Student: The target is a transcription regulator PadR N-terminal domain-containing protein from unclassified Candidatus Bathyarchaeota.

Target sequence: MPKPQGSCGATKMKILAIISNNGDDGQESYGYDIWRTMKESFHIYLDDKDIGNVYHHLNDLCALNYVSRDDSVPDGRCFYNVTDEGRAVKTKYSQYVEILKSGK

Starting nanobody, numbered sequentially: DVQLVESGGGLVQPGGSLRLSCAYSGSISSNPPVDWYRQAPGKERELVAGIRWRYLSGADSTNYADSVKGRFTISRDSAKNTVYLQMNSLKPEDTAVYYCNAVKLGREGFTEYWGQGTQVTVSS

Here is the predicted structure of the unmutated complex.
């Protein structure tokens, strides 16, 4: 069975890990970079029809208050940050952070 | 509404240099993500170099495939809406069609645009 909409599964934890890892490096996170990293580091979303799934998960993570969205950038994109609530579940995504760091 | 034009390809001897240009125009920002890819006959297209504007640092960040590090340099002139690939110390294995890819970013998506390609041939 597919997981229910809004559930906090492995894909959402991978996205949290990407945003967390970027933040550790002082870099902003936006949908294109997250999508590229999902493809390159986790081998998910292998074609462009899957971009909507990344934004769906980001919207869900914002609704769960694990991620906040920053619309202040004037170039038409939104940035994403991990909230304190998102950091509180780090044990659920820390393994993915280690994958991202080891691929450096 | 977005157009990419590559130029600067040609025939060059081993050890020579070329500079490729990717001019982007239309409804796209002055600092879009841009990648250079190359494709040799019978091979898969491969990433060569990329450039990304980083808002928090106020500077571009760059990345390179291992096979070109130290020989190729990617750069941007935002006033001309152009990304360059300076290719030095060229080798026969650099022979390929080179493509630029630019991304129009949005709030809930992005669109990739590709140029038509420019041929680089490294032969003695």
């Amino acid at each position: 069975m597919p997981k229910p909409q809004g559930s906090c599964g492995a894909t959402k934890m991978k996205i949290l890990a990407i945003i967390s890892n970027n933040g550790d490096d002082g870099q902003e996170s936006y949908g294109y970079d997250i999508w590229r990293t999902m493809k390159e580091s986790f081998h998910i979303y292998l074609d462009d029809k899957d971009i909507g799934n990344v934004y769906h998960h980001l919207n869900d993570l914002c609704a769960l208050n694990y991620v906040s969205r920053d619309d202040s950038v004037p170039d038409g994109r939104c940035f994403y940050n991990v909230t304190d609530e998102g950091r509180a579940v780090k044990t659920k995504y820390s393994q993915y952070v280690e994958i991202l760091k080891s691929g450096k | 509404d977005v157009q990419l034009v590559e130029s600067g390809g040609g025939l060059v001897q081993p050890g020579g240099s070329l500079r490729l240009s990717c001019a982007y125009s239309g409804s796209i920002s002055s600092n879009p993500p841009v990648d250079w890819y190359r494709q040799a006959p019978g091979k898969e297209r491969e990433l060569v170099a990329g450039i990304r504007w980083r808002y928090l640092s106020g500077a571009d960040s760059t990345n390179y495939a291992d096979s070109v590090k130290g020989r190729f340099t990617i750069s941007r002139d935002s006033a001309k809406n152009t990304v360059y690939l300076q290719m030095n110390s060229l080798k026969p294995e650099d022979t390929a069609v080179y493509y630029c890819n630019a991304v129009k970013l949005g709030r809930e998506g992005f669109t990739e645009y590709w140029g038509q390609g420019t041929q680089v041939t490294v032969s003695s």

Tutor: All the structures and binding changes here are computed, and none has been confirmed by measurement.

Student: Is D35L, in the binder's CDR1, something I'd regret ordering?

Tutor: Probably; predicted binding gets worse. D35 forms a salt bridge with the target's R36, which leucine cannot do, so that charge pair may matter. The mutant has no reliable modelled pose, and the starting design remains our reference, the best so far.

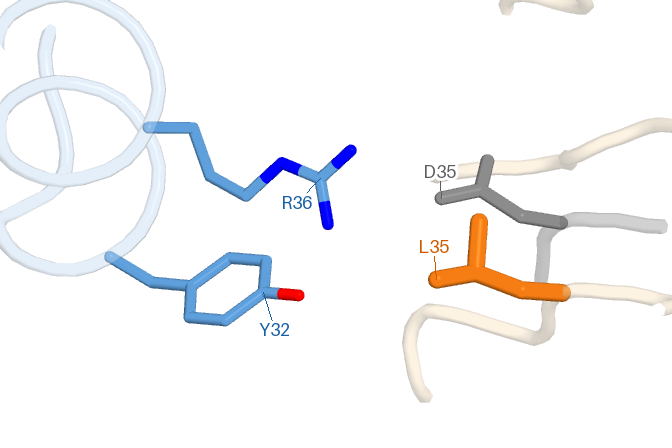
D35L beside target Y32 and R36, with the old side chain gray, the new one orange and target residues blue. Each close-up shows one of several predicted models, with close polar atoms joined by dashes; the text counts only contacts that most of the models share.

Student: After F110V in CDR3, how well does this binder bind?

Tutor: Probably far less well. F110 nestles against the target's Y32, W35 and I51. Valine is hydrophobic too, but presumably too short to span that patch. This mutant can't be placed with confidence either, so F110 stays.

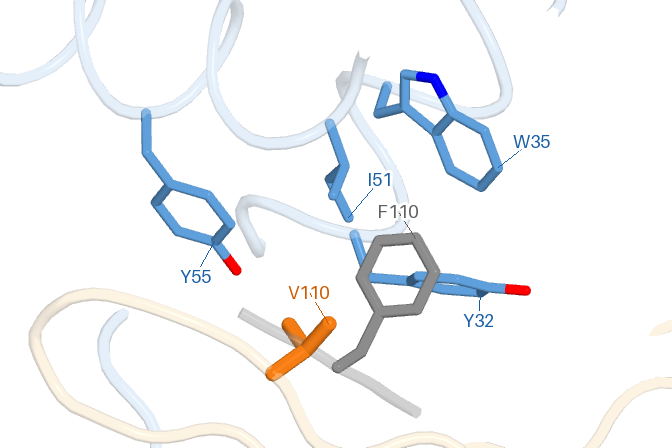
F110V with target Y32, W35, I51 and Y55.

Student: Could G109W, next door, weaken the interaction?

Tutor: Unlikely; it is predicted to stay similar. Like glycine, the tryptophan only grazes target Y55. Binder L56 and E108 gain contacts with target F79 and Y55 respectively, while binder P33 loses target Y32. The reference is unchanged.

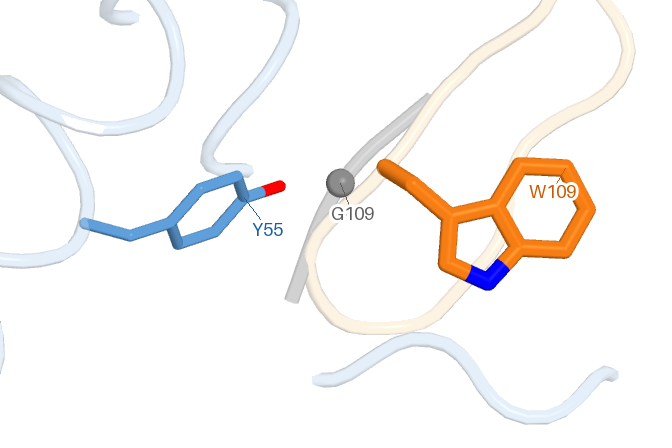
G109W near target Y55.

Student: Would I regret ordering E108A, also in CDR3?

Tutor: Probably; predicted binding gets much worse, so we keep E108. It only brushes the target's Y55 and R69, and the mutant has no dependable pose. Its negative charge may be useful near R69, but such light contacts don't explain so large a drop.

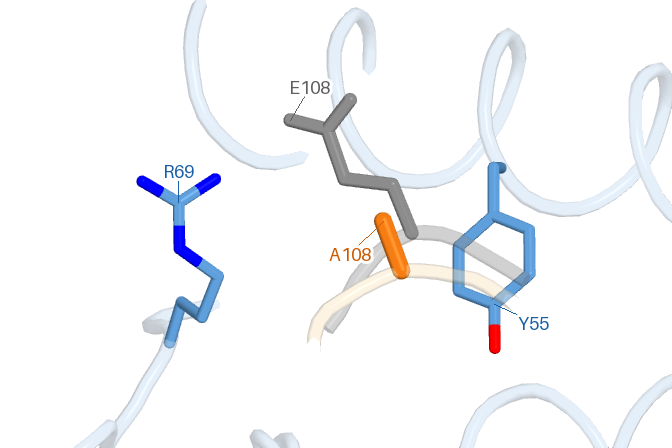
E108A with target Y55 and R69.

Student: How well does it bind after E112L, further along CDR3?

Tutor: Probably far better. The glutamate hardly reaches target Y32 and W35, whereas leucine settles against W35 and D48, and binder F110 adds a contact with target G31. I'd infer that a nonpolar side chain suits the tryptophan's ring, and that removing a negative charge near D48 helps. This mutant becomes the reference.

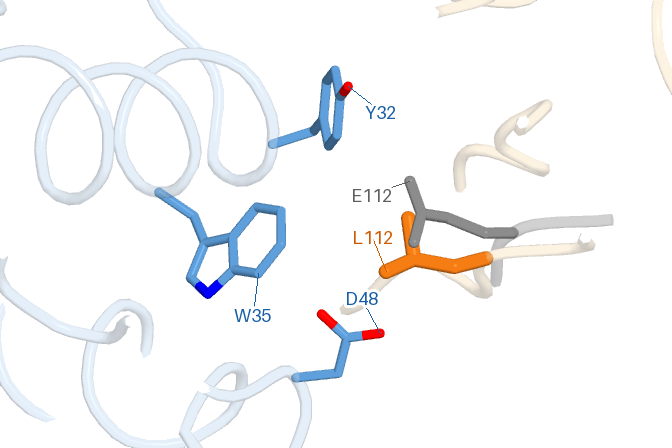
E112L with target Y32, W35 and D48.

Student: Could L112K weaken the interaction?

Tutor: Yes, it likely weakens it greatly. Lysine makes a salt bridge with target D48, but gives up W35 and sits near the positive K39. Binder D35 also loses a hydrogen bond to target Y32, and binder R107 loses those to the backbones of target D71 and G76. The new charge pair apparently can't repay all that, so leucine stays.

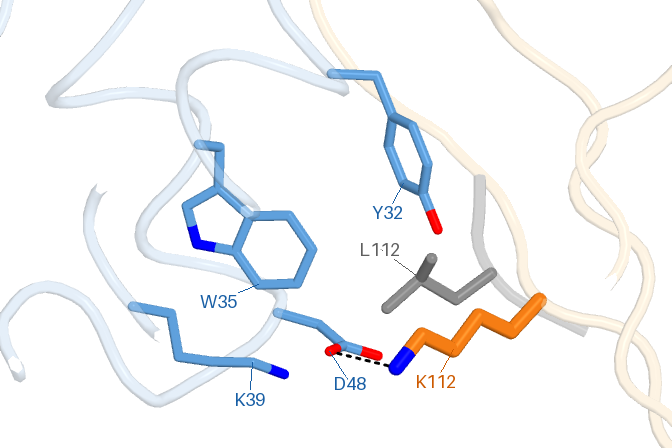
L112K with target Y32, W35, K39 and D48.

Student: Is F110Y one I'd regret?

Tutor: Probably; binding is predicted to be far worse. In the reference, F110 is surrounded by target G31, Y32, W35, I51 and Y55. Tyrosine adds only a hydroxyl, yet no convincing pose emerges. The pocket may lack room or a partner for that group, and we keep phenylalanine.

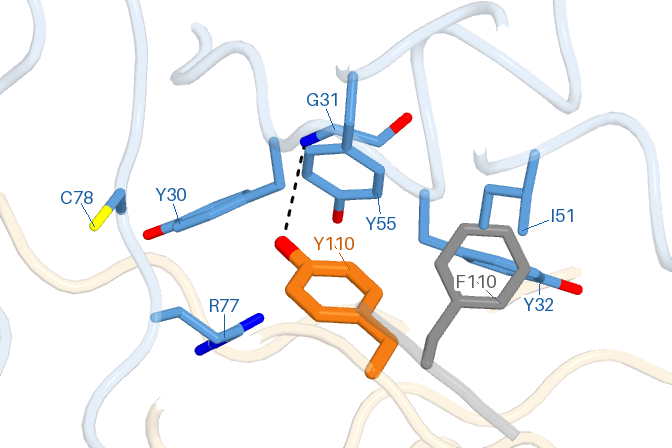
F110Y with target residues including G31, Y32, I51 and Y55.

Student: With L112 in place, how well does it bind after G109W?

Tutor: Probably better. W109 still only skims target Y55, but its neighbors shift. Binder E108 now leans on that tyrosine and forms a salt bridge with target R69, while binder R107 trades a hydrogen bond to the backbone of target D71 for one to that of C78. Replacing a flexible glycine may steady the loop, though the contacts don't settle why it helps only now. W109 joins the reference.

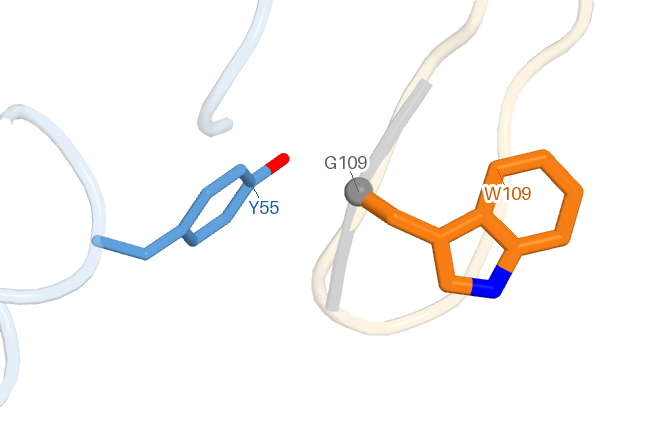
G109W, in the binder carrying L112, near target Y55.

Student: Could R52S, in CDR2, weaken the interaction?

Tutor: Yes, it likely does. R52 sits near the like-charged target R36, but also forms a salt bridge with target D33, which serine scarcely reaches. Binder Y55, L56 and L105 each lose a contact too. Arginine's reach and charge seem worth the possible repulsion, so it stays.

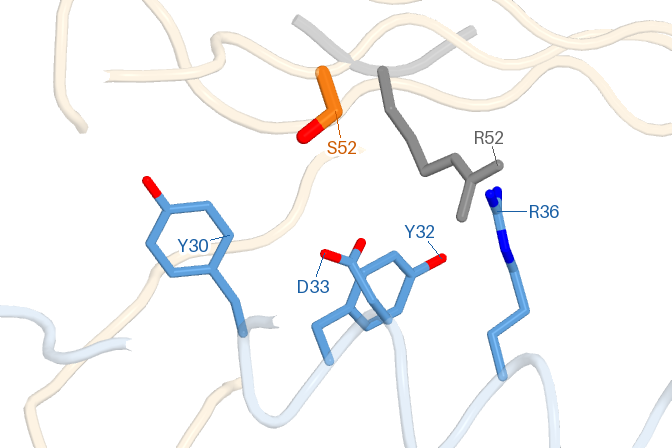
R52S with target Y30, Y32, D33 and R36.

Student: Would I regret ordering R107G together with L112F?

Tutor: Probably; predicted binding falls sharply. Glycine keeps the backbone hydrogen bonds to target G76 and C78, but loses arginine's salt bridge with D71 and its packing against C78. F112 retains leucine's contacts with target Y32, W35 and D48 and adds I51. Losing the arginine is a plausible cause, but neither mutation appears alone, so I can't assign blame. Neither is kept.

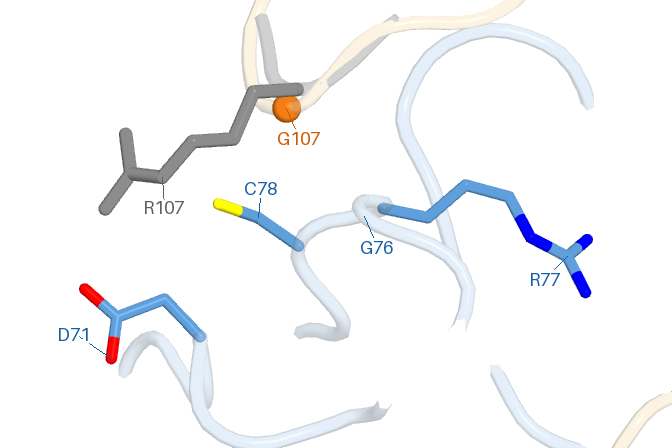
R107G with target D71, G76, R77 and C78.

Student: After L105Q and G106L in CDR3, how well does it bind?

Tutor: Probably better. L105 lies against target Y30, Y32 and R77; glutamine lets go of the tyrosines but hydrogen-bonds to R77. L106 makes only glancing contact with R77, much as glycine does. Binder W109 now reaches target I51 and G52, though a few contacts elsewhere disappear. The new hydrogen bond or a reshaped loop could be responsible, so the credit belongs to the pair. Both enter the reference.

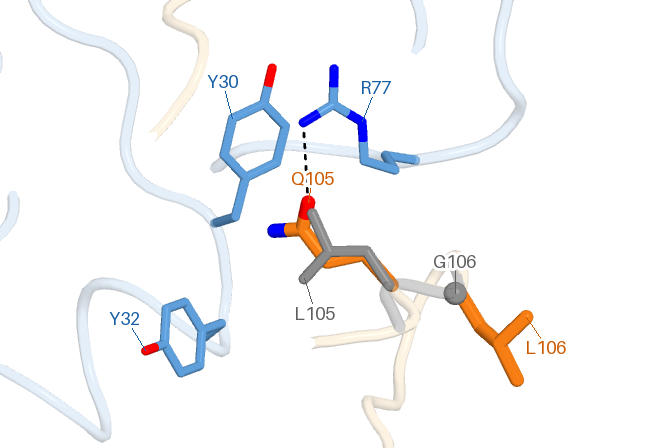
L105Q and G106L with target Y30, Y32 and R77.

Student: Could E108V with F110Y weaken the interaction?

Tutor: Yes, it likely weakens it severely, and neither is kept. Valine cannot reproduce E108's salt bridge with target R69, and tyrosine again brings a hydroxyl to F110's pocket. There is no trustworthy pose to inspect. F110Y alone fares badly in an earlier reference, so this says little about valine itself.

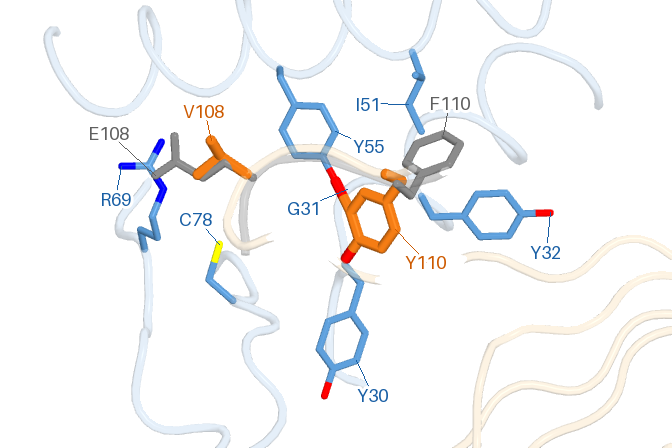
E108V and F110Y with target residues including Y32, I51, Y55 and R69.

Student: Is R52Y something I'd regret ordering?

Tutor: Probably; predicted binding gets far worse. In this reference, R52's only notable interaction is its closeness to the positive target R36. Tyrosine replaces that with packing and a hydrogen bond, which looks attractive. However, binder Q105 loses its hydrogen bond to target R77, and binder R54 shifts its packing from target Q27 to E28. These changes don't clearly account for so large a loss. R52 stays.

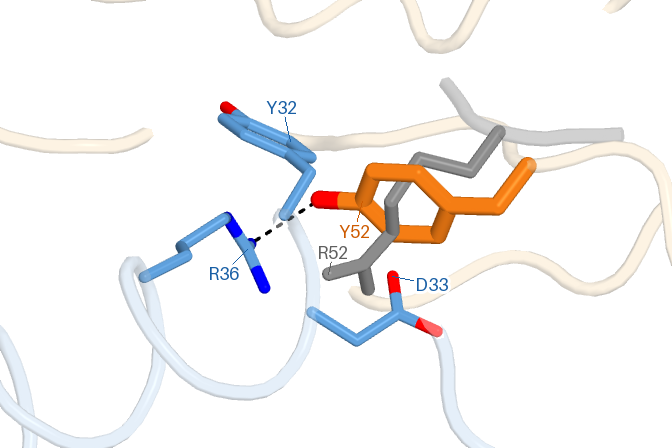
R52Y with target Y32, D33 and R36.

Student: How well does it bind after Q105E?

Tutor: Probably less well. Glutamate turns the hydrogen bond with target R77 into a salt bridge and also touches Y30, while binder R54 loses its packing against target Q27. The contacts leave the decline largely unexplained, though shedding water costs a charged group more than a neutral amide. We keep glutamine.

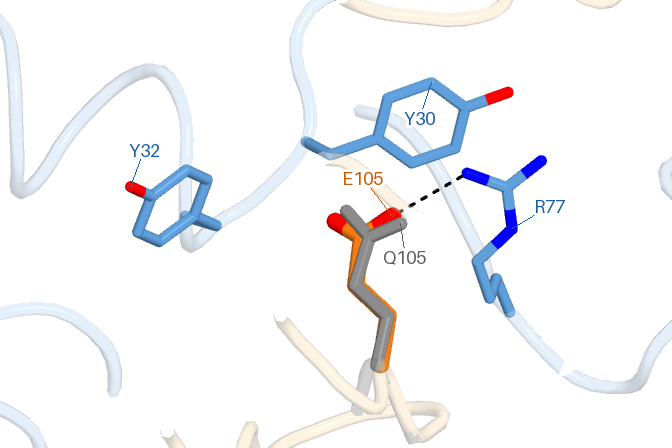
Q105E with target Y30, Y32 and R77.

Student: Could F110L weaken the interaction?

Tutor: Yes, it likely weakens it a great deal, and the mutant's pose is too uncertain to read. Leucine is larger than valine, but lacks the flat ring that lies among target G31, Y32, W35, I51 and Y55. Taken with valine and tyrosine, this suggests the pocket needs phenylalanine's shape as well as its hydrophobicity. F110 stays.

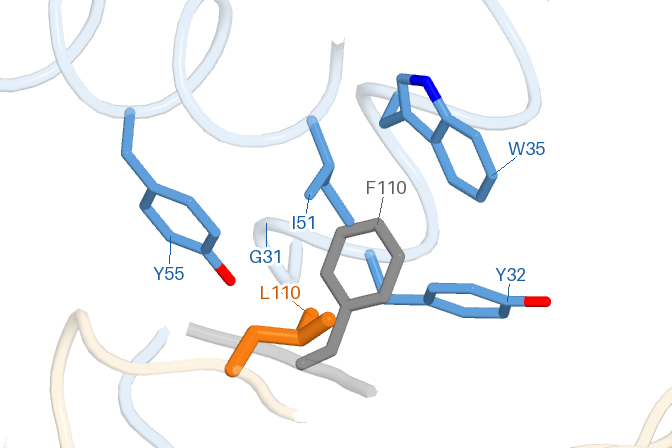
F110L with target G31, Y32, W35, I51 and Y55.

Student: Would I regret ordering R52F?

Tutor: Probably; predicted binding gets worse, so the reference stands. Phenylalanine removes the like charge near target R36 and rests against Y30, Y32 and D33, and binder Y55 and R107 gain backbone hydrogen bonds. Those gains don't explain a decline. Serine, tyrosine and phenylalanine all remove a positive charge near target D33, which may matter even without a direct salt bridge.

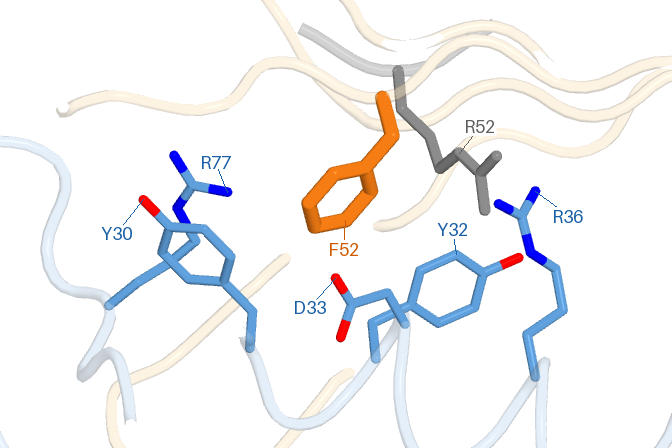
R52F with target Y30, Y32, D33, R36 and R77.

Student: Which design comes out best overall?

Tutor: The one carrying L105Q, G106L, G109W and E112L, all in CDR3. It is predicted to bind far better than the start, with a confidently modelled interface.

Final sequence: DVQLVESGGGLVQPGGSLRLSCAYSGSISSNPPVDWYRQAPGKERELVAGIRWRYLSGADSTNYADSVKGRFTISRDSAKNTVYLQMNSLKPEDTAVYYCNAVKQLREWFTLYWGQGTQVTVSS

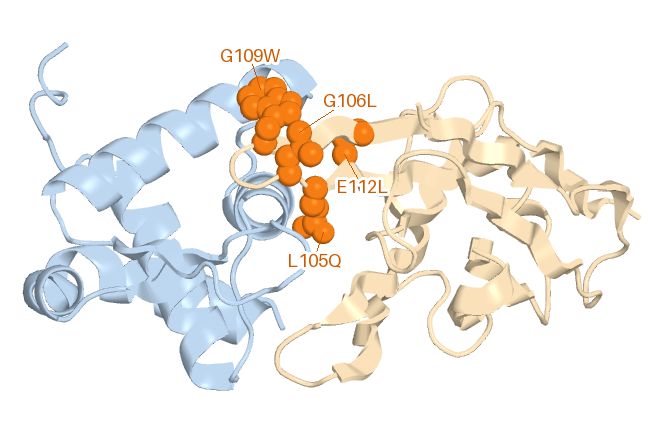
The final complex, with the target pale blue, the binder pale orange and the side chains that differ from the start as orange spheres.

Student: So what does this target want from a binder?

Tutor: The predictions favor nonpolar contact with the target's helical patch around Y32, W35, I51 and Y55. That means phenylalanine at binder position 110, leucine at 112 and, in that setting, tryptophan at 109.

Around this patch, they favor keeping binder D35 for target R36, binder E108 for target R69, and arginine at binder 52, near target D33. Binder R107, paired with target D71, also seems worth keeping, though its role is not isolated. Near target R77, they favor neutral glutamine at binder 105, together with leucine at 106.

They argue against shrinking F110 or giving it a hydroxyl, against glutamate or lysine at 112, and against stripping the charge from 35, 52 or 108. An extra salt bridge is no guarantee either: binder K112 and E105 each gain one, yet both are predicted to bind less well.